Fitting an antibody to probable small nuclear ribonucleoprotein G

The surface this antibody Fv covers on probable small nuclear ribonucleoprotein G is made mostly of strands, where nonpolar side chains lie among charged and polar ones. All structures here are computed, so every effect on binding is a prediction rather than a measurement.

Target sequence: MSKAHPPEVKKYMDKRMMLKLNGGRAVTGILRGFDPFMNVVLDDTVEECKDNTKNNIGMVVIRGNSIVMVEALDRV

Starting design: VH: QVQLVQSGAEVKKPGASVKVSCKASGYDFADNFMHWVRQAPGQGLEWMGYILPLFNIIKYNEKFRGKATMTSDTSASTAYMELSSLRSDDTAVYYCARQSELRRYLAYWGQGTTVTVSS VL: DIVMTQSPSTLSASVGDRVTITCKASQDISSNLAWYQQKPGKAPKLLISDASTLQSGVPSRFSGSGSGTEFTLTISSLQPDDFATYFCQQYYSDPLTFGQGTKLEIK

Predicted structure:
């Protein structure tokens, strides 16, 4: 799905997710929080750069308007 | 246009407390991590911790746990750091700084607040 | 805690010189390194992120390189505005830590 809404994301609390961001950036991390605007907090987050380099970036906030696509990596 | 404006210099006696403010403008205060960094006279920089106002997520450097208390007021776009039980070695300039979007490097800094603890 | 060690602590140089400041990390931090410039009485200013990414508005005479445990900041032709103290910072893991600083003085 190209863009999730807050009710769809709620069932993935504490599950690992992948977010595709603007500018070809991607992050994966554990969903720890979200708000009605799809601002989310991820923990244990890994950033995947265009050159396939992976960076551990810890706890981050991702703004809803930066999210292009959302994918749950853990089964519900 | 991002601006971080800190409260003015403070002179305190040992045992007192002080609350430093950092008023933010030009960006969305609530969903950005705010860090606090100190610099003792003639010394380097020490990271004290961060707060994310949106979810009230706070992390302290263990060195400052129990000494510093970080809070925020989203309606005023202001972050606060309170130092308790002040000692002379708490004398320093205290900076607030906003991190970058994803990484913990500090892109925008307040002007600093000098706290002097003397008897 | 990851210890960041800068060398030299003080560097004397003349306008026009090429200068290099080194920062060593006590463990592999990949490219999670930033460089800051600080002038007396002023807040630090971010120069470089990700070891080598020059920040907007920073003169191109500044460059950064390195990965893993050893990093350099280079000023290719020193200008009067460049006399300041320089700090490296790792953001690989918490707590964030800074090098002790390198003071760049006019000869």
């Amino acid at each position: 799905m190209s863009k999730a809404h807050p009710p769809e994301v709620k069932k993935y609390m504490d599950k690992r997710m992948m977010l595709k961001l603007n500018g070809g950036r991607a992050v994966t991390g554990i969903l720890r929080g979200f708000d009605p605007f799809m601002n989310v907090v991820l923990d244990d987050t890994v950033e995947e750069c265009k050159d396939n380099t992976k960076n551990n970036i810890g706890m981050v906030v991702i703004r809803g308007n930066s999210i292009v696509m959302v994918e749950a990596l853990d089964r519900v | 246009q991002v601006q971080l404006v800190q409260s003015g210099a403070e002179v305190k006696k040992p045992g007192a407390s002080v609350k430093v403010s950092c008023k933010a403008s030009g960006y969305d205060f609530a969903d950005n991590f705010m860090h606090w960094v100190r610099q003792a006279p003639g010394q380097g920089l020490e990271w004290m911790g961060y707060i994310l106002p949106l979810f009230n997520i706070i992390k302290y450097n263990e060195k400052f746990r129990g000494k510093a208390t970080m809070t925020s007021d989203t309606s005023a776009s202001t972050a606060y750091m309170e130092l308790s039980s002040l000692r002379s070695d708490d004398t320093a300039v205290y900076y607030c700084a906003r991190q970058s979007e994803l990484r913990r490097y500090l892109a925008y800094w307040g002007q600093g607040t000098t706290v002097t603890v003397s008897s | 805690d990851i210890v960041m060690t800068q060398s030299p602590s003080t560097l004397s140089a003349s306008v026009g010189d090429r200068v290099t400041i080194t920062c060593k990390a006590s463990q592999d931090i990949s490219s999670n390194l930033a460089w800051y410039q600080q002038k007396p009485g002023k807040a630090p200013k971010l120069l470089i992120s990700d070891a080598s990414t020059l920040q907007s508005g920073v003169p191109s005479r500044f460059s950064g390189s390195g990965s893993g445990t050893e990093f350099t900041l280079t000023i290719s032709s020193l200008q009067p505005d460049d006399f300041a103290t320089y700090f490296c910072q790792q953001y690989y893991s918490d707590p964030l830590t800074f090098g002790q600083g390198t003071k760049l003085e006019i000869k």

Binder residues are marked HC (heavy chain) or LC (light chain), and unmarked residues belong to the target. Numbering runs sequentially along each chain, not by an antibody scheme. Each mutant is made from the incumbent, the best design so far.

1. Q: HC Arg103, in CDR-H3, forms a salt bridge with Glu47 and rests against Asn55. Is HC R103Y at least as good as the starting design?

A: No, it is predicted to fall short, and it has no reliable pose. Losing the positive charge opposite Glu47 is a plausible cause.

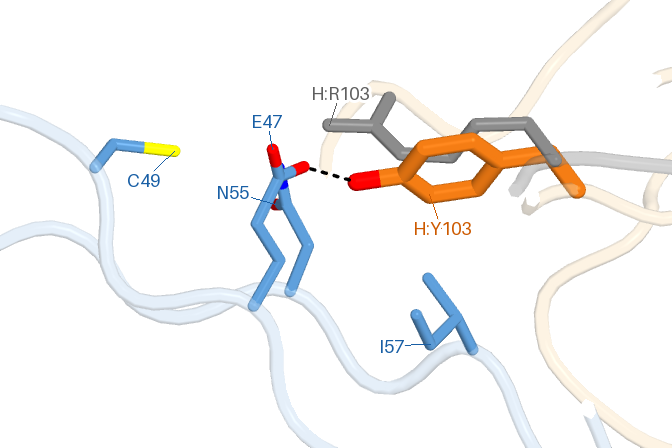
HC R103Y is shown with Glu47, Cys49, Asn55 and Ile57, with the old side chain gray, the new one orange and target residues blue. Each close-up shows one of several predicted models, with close polar atoms joined by dashes; the description keeps to bonds found in a majority of the models.

2. Q: HC Asp31 and HC Glu101 form salt bridges with Arg63 and Arg25, respectively. HC Phe55 covers Gly33, Phe34 and Val41, and HC Arg104 hydrogen-bonds to the Met59 backbone. Do HC D31E, F55S, E101Q and R104L together leave binding increased, decreased or unchanged?

A: About unchanged, by prediction, so the incumbent stays. The pose shifts and both salt bridges go, while HC Ser55 hydrogen-bonds to Asp35 and HC Leu104 meets Met59 and Val60. The gains may offset the losses.

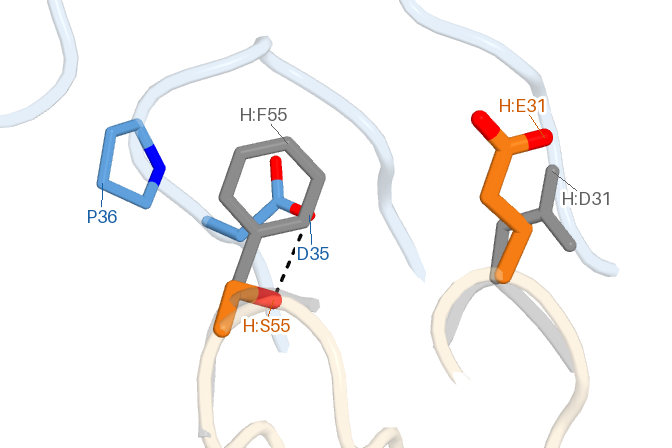
HC F55S and D31E appear with Asp35 and Pro36, the old binder overlaid on the new pose.

3. Q: HC Phe55, in CDR-H2, covers Gly33, Phe34 and Val41, while LC Tyr92, in CDR-L3, grazes Asn56. Would HC F55L with LC Y92L make binding worse or better?

A: Worse, in the model. No dependable pose emerges, so contacts cannot tell us which lost ring matters.

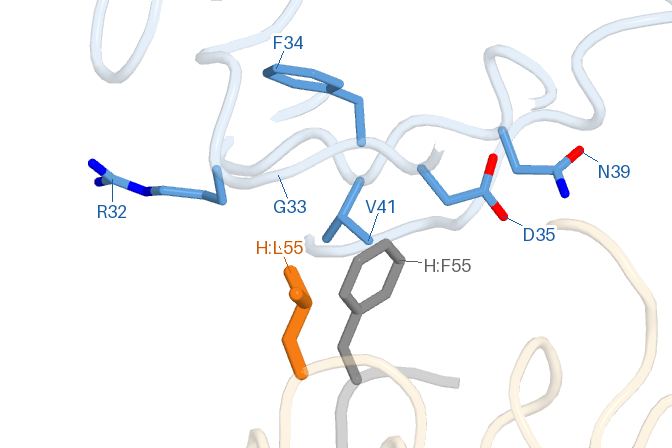
HC F55L is shown with Gly33, Phe34, Asp35 and Val41.

4. Q: HC Asp31, in CDR-H1, lies against Arg63, making a salt bridge and a backbone hydrogen bond. What is your best estimate: does HC D31L strengthen, weaken or preserve binding?

A: It strengthens it greatly, by this estimate, and becomes the incumbent. HC Leu31 settles against Asn39, although the bonds to Arg63 disappear, including one from HC Asn32. Partly burying a charge here may cost more than the salt bridge repays.

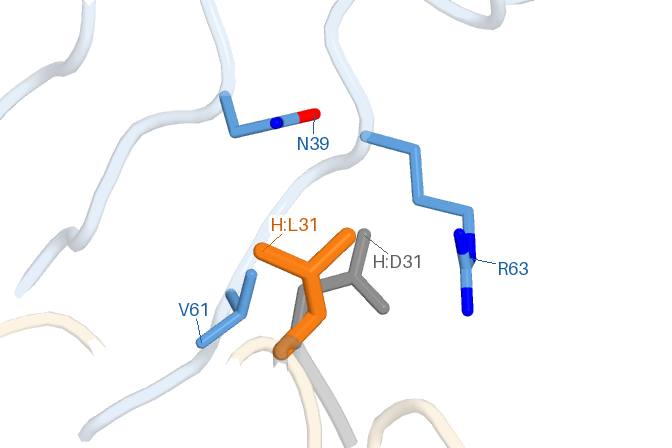
HC D31L is shown with Asn39, Val61 and Arg63.

5. Q: HC Leu102, in CDR-H3, touches Val60, and LC Tyr92 now has no lasting contact. Does HC L102M with LC Y92N weaken or strengthen the association?

A: It strengthens the predicted association, and both mutations are kept. HC Met102 lies against Glu47, while LC Asn92 has no steady partner. Flexible, unbranched methionine may fit better, but neither mutation is tested alone.

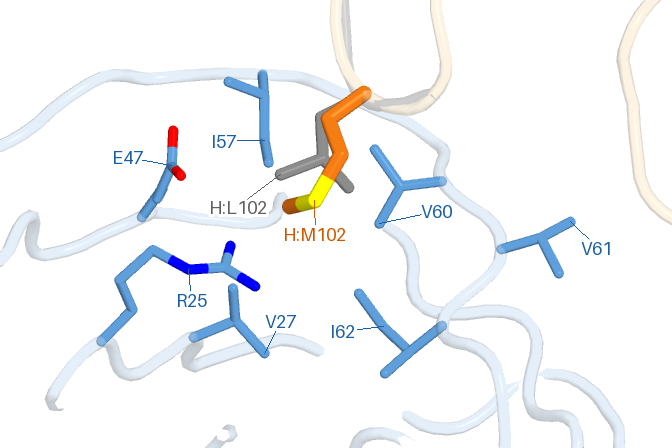
HC L102M is shown with Glu47, Val60 and Ile62.

6. Q: HC Phe33 touches Met59 and Val60, HC Leu52 touches Val61, HC Phe55 covers the Phe34 patch, and HC Glu101 now skims Val61 and Arg63. Do HC F33Y, L52I, F55N and E101D undermine what the incumbent does well?

A: Yes, predicted binding falls sharply, with no trustworthy pose. Reshaping several nonpolar contacts while adding polarity may be too much at once.

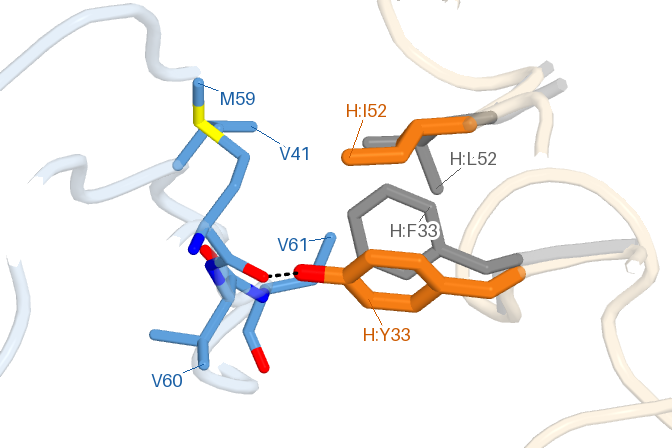
HC F33Y and L52I are shown with Val41, Met59, Val60 and Val61.

7. Q: HC Leu31 now touches Asn39, Val61 and Arg63, and HC Ile57, in CDR-H2, touches Val41 and Met59. Does HC L31W with HC I57F at least match the incumbent?

A: No, it is predicted to fall short. Yet HC Trp31 spreads over Phe34, Asp35, Asn39, Val40, Val41 and Val61, and HC Phe57 adds Arg32. The contacts do not explain the loss: touching more of the target need not help.

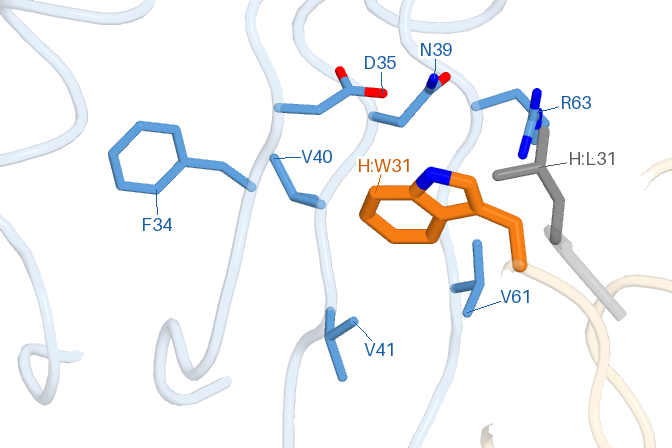
HC L31W is shown with Phe34, Asp35, Asn39 and Val61.

8. Q: HC Asn32, HC Gln99, HC Ser100 and LC Asn32 all lack steady target contacts. Do HC N32F, Q99G and S100A with LC N32L leave binding increased, decreased or unchanged?

A: Increased, by prediction, and all four carry forward. LC Leu32, in CDR-L1, lies against Asn55 and Asn56, and HC Phe32 grazes Arg63. LC Asn92 gains a hydrogen bond to Asn56, and HC Arg104 trades the backbone of Met59 for that of Asn56. A better fit along this strand may be responsible, though no single mutation can take the credit.

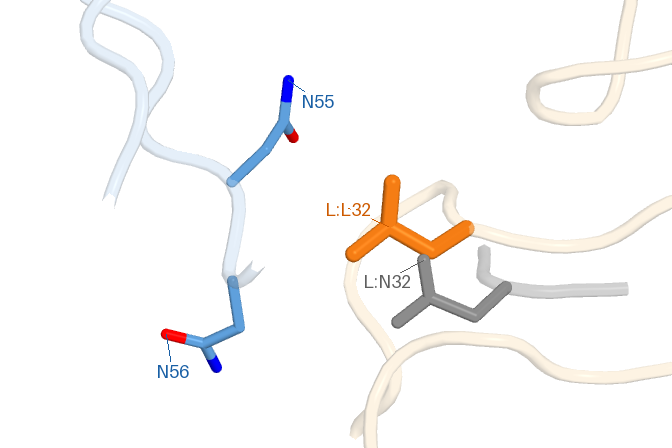
LC N32L is shown with Asn55 and Asn56.

9. Q: HC Arg104, in CDR-H3, hydrogen-bonds to the backbones of Asn56 and Ile57 and leans on Ile57. Would HC R104L make binding worse or better?

A: Worse, as modelled. Leucine only brushes Ile57 and Met59, and LC Asn92 loses its bond to Asn56. Leucine's side chain cannot donate hydrogen bonds, and a new bond from LC Ser30 to Asn55 apparently does not compensate.

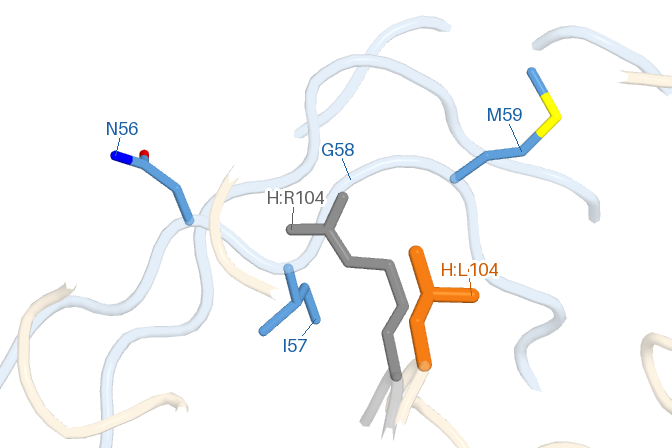
HC R104L is shown with Asn56, Ile57, Gly58 and Met59.

10. Q: HC Phe55 covers Gly33, Phe34, Asp35 and Val41, while HC Arg104 holds the backbone at Asn56 and Ile57. Would you estimate that HC F55S with HC R104W strengthens, weakens or preserves binding?

A: It weakens it greatly, by this estimate, leaving no reliable pose. Disturbing two separate patches together may leave too little to position the binder.

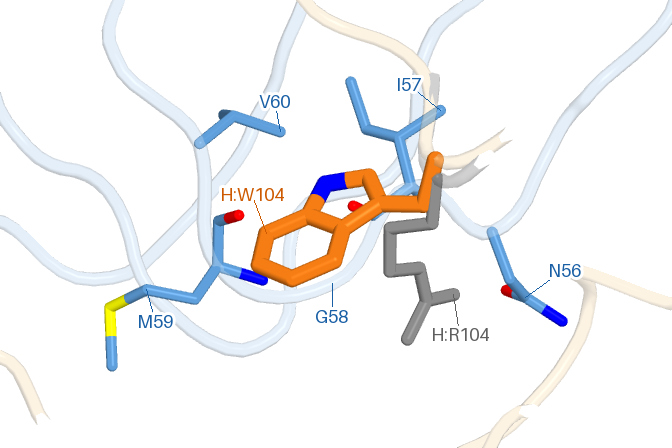
HC R104W is overlaid on the earlier pose, with Asn56 through Val60 drawn.

11. Q: HC Ile57 touches Val41, and HC Met102 sits against Leu21, Glu47 and Ile62. HC Arg103 pairs with Glu47, and LC Tyr91 grazes Asn56. Do HC I57L, M102Y and R103Y with LC Y91Q weaken or strengthen the association?

A: They weaken the predicted association greatly. HC Tyr102 hydrogen-bonds to Ser66 but leaves Leu21 and Glu47, and HC Tyr103 replaces the salt bridge with a hydrogen bond. As in mutant 1, the lost charge is suspect, though the other mutations may contribute.

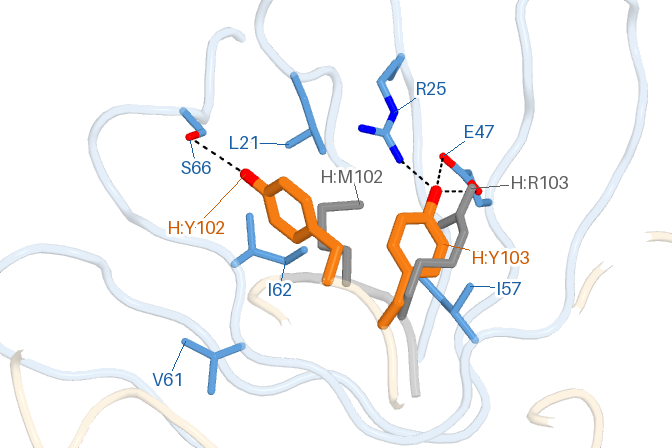
HC M102Y and R103Y are shown with Leu21, Glu47, Ile62 and Ser66.

12. Q: HC Leu31 touches Asn39 and Arg63, HC Phe33 touches Met59 and Val60, HC Tyr50 skims Met59, and HC Phe55 covers the Phe34 patch. Do HC L31F, F33G, Y50I and F55Q undermine the incumbent?

A: Yes, predicted binding drops. HC Phe31 keeps the same partners, but HC Gly33 loses contact, and HC Gln55 exchanges packing for a hydrogen bond to the Phe34 backbone. Reduced nonpolar coverage is a likely cause.

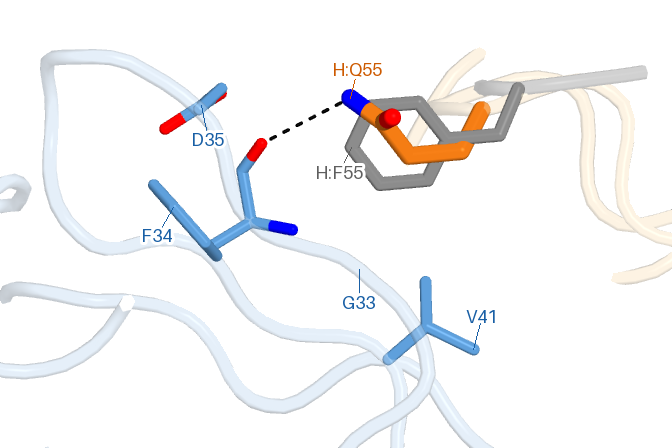
HC F55Q is shown with Gly33, Phe34, Asp35 and Val41.

13. Q: HC Phe32 grazes Arg63, and HC Pro53 has no steady partner. Does HC F32A with HC P53S meet the bar set by the incumbent?

A: Yes, it roughly matches it in the model, without replacing it. Neither new residue holds the target, which suggests the HC Phe32 ring is not essential to the gain in mutant 8.

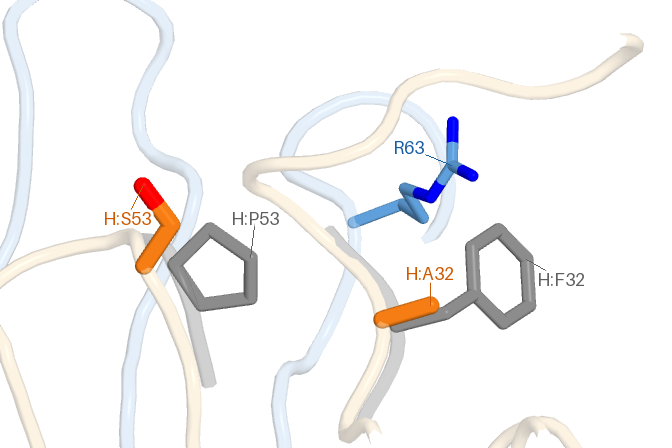
HC F32A and P53S are shown with Arg63.

14. Q: HC Leu31 rests against Asn39 and Arg63. Is binding increased, decreased or unchanged by HC L31Y?

A: About unchanged, as computed, so leucine stays. Tyrosine keeps both partners and hydrogen-bonds to Asp35. Elsewhere, HC Asp28 pairs with Arg63, while HC Met102 leaves Glu47. The position seems to accept an uncharged ring without net benefit.

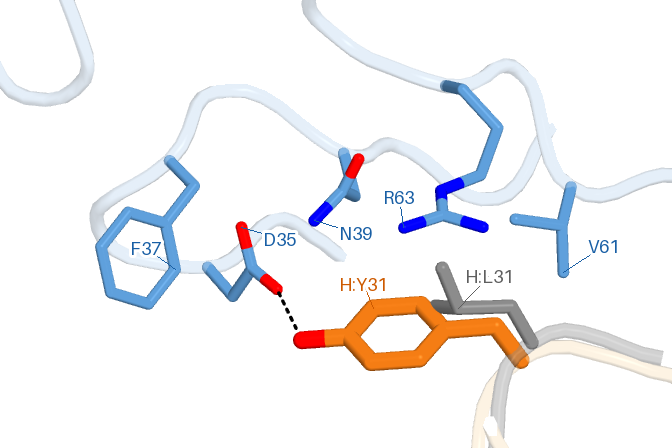
HC L31Y is shown with Asp35, Asn39 and Arg63.

15. Q: HC Tyr50 skims Met59, and HC Phe55 covers Gly33, Phe34, Asp35 and Val41. Would HC Y50F with HC F55L make binding worse or better?

A: Neither, by prediction, and the incumbent stays. HC Leu55 retains Gly33 and Val41, and HC Leu52 also reaches Val41. The loss in mutant 3 may therefore reflect LC Y92L or the earlier background.

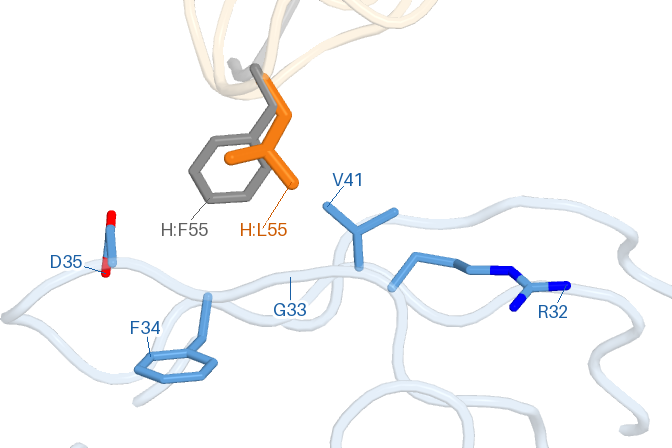
HC F55L is shown with Arg32, Gly33, Phe34 and Val41.

16. Q: HC Arg104 bonds to the backbone at Asn56 and Ile57, and LC Ser30 brushes Lys54 and Asn55. By your best estimate, does HC R104S with LC S30E strengthen, weaken or preserve binding?

A: It preserves it, by this estimate, and is not adopted. HC Ser104 loses contact, but LC Glu30 lies against Asn55 and hydrogen-bonds to the backbone and side chain of Asn56. The light chain may supply the hold that arginine gives up.

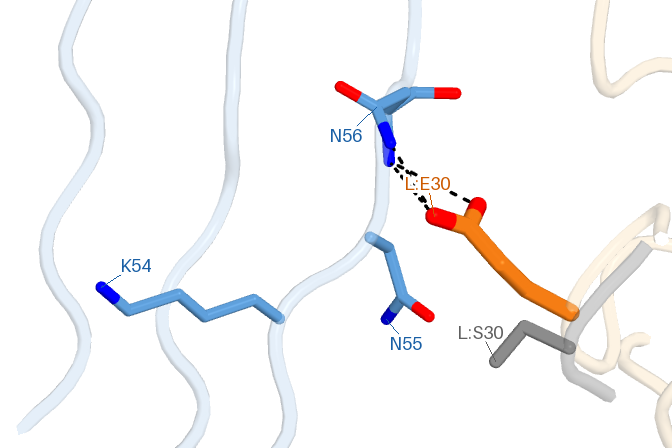
LC S30E is shown with Lys54, Asn55 and Asn56.

17. Q: HC Phe55 covers the patch around Phe34 and Val41, and HC Glu101 grazes Arg63. Does HC F55V with HC E101D weaken or strengthen the association?

A: It does neither in the model, so the incumbent stands. HC Val55 keeps only Val41, and HC Asp101 brushes Val61. Neighbours may make up for the smaller side chain, as HC Leu52 meets Val41 and HC Leu54 meets Asp35.

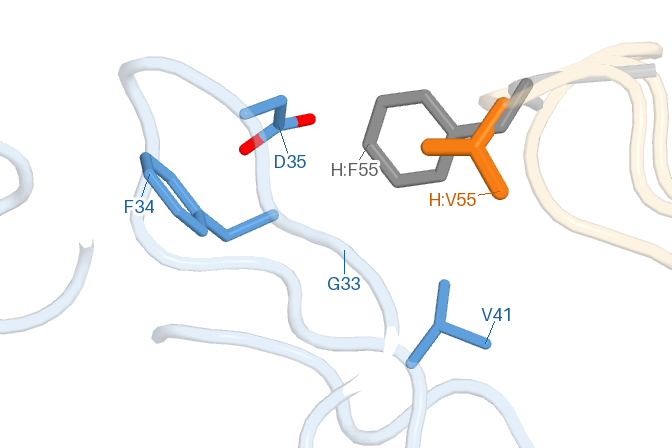
HC F55V is shown with Gly33, Phe34, Asp35 and Val41.

The best design overall is mutant 8, which carries HC D31L, N32F, Q99G, S100A and L102M with LC N32L and Y92N. It is predicted to bind far better than the start, through a confidently modelled interface.

Final design: VH: QVQLVQSGAEVKKPGASVKVSCKASGYDFALFFMHWVRQAPGQGLEWMGYILPLFNIIKYNEKFRGKATMTSDTSASTAYMELSSLRSDDTAVYYCARGAEMRRYLAYWGQGTTVTVSS VL: DIVMTQSPSTLSASVGDRVTITCKASQDISSLLAWYQQKPGKAPKLLISDASTLQSGVPSRFSGSGSGTEFTLTISSLQPDDFATYFCQQYNSDPLTFGQGTKLEIK

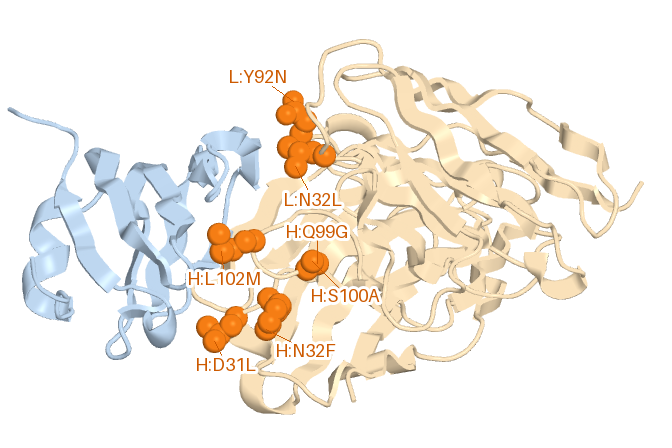
The final complex shows the target in pale blue, the binder in pale orange and side chains that differ from the start as orange spheres.

Against this target, the predictions most clearly favor an uncharged side chain at HC 31, beside Asn39 and Arg63, where leucine and tyrosine fare alike. They also favor nonpolar coverage of Val41 and Met59 through Val61, supplied by HC Phe33, HC Leu52, HC Phe55 and HC Ile57. HC 55 can take leucine or valine in some combinations, whereas most mutants with a polar residue there fare worse.

In CDR-H3, the predictions favor a positive HC Arg103 opposite Glu47 and, less certainly, a flexible HC Met102 against Leu21 and Ile62. They also reward hydrogen bonds to the strand around Asn56, from HC Arg104 or perhaps LC Glu30, with LC Leu32 and LC Asn92 alongside. They argue against removing the charge at HC 103, giving up those strand bonds without a replacement, stripping several nonpolar contacts together, or adding bulk merely to touch more of the target.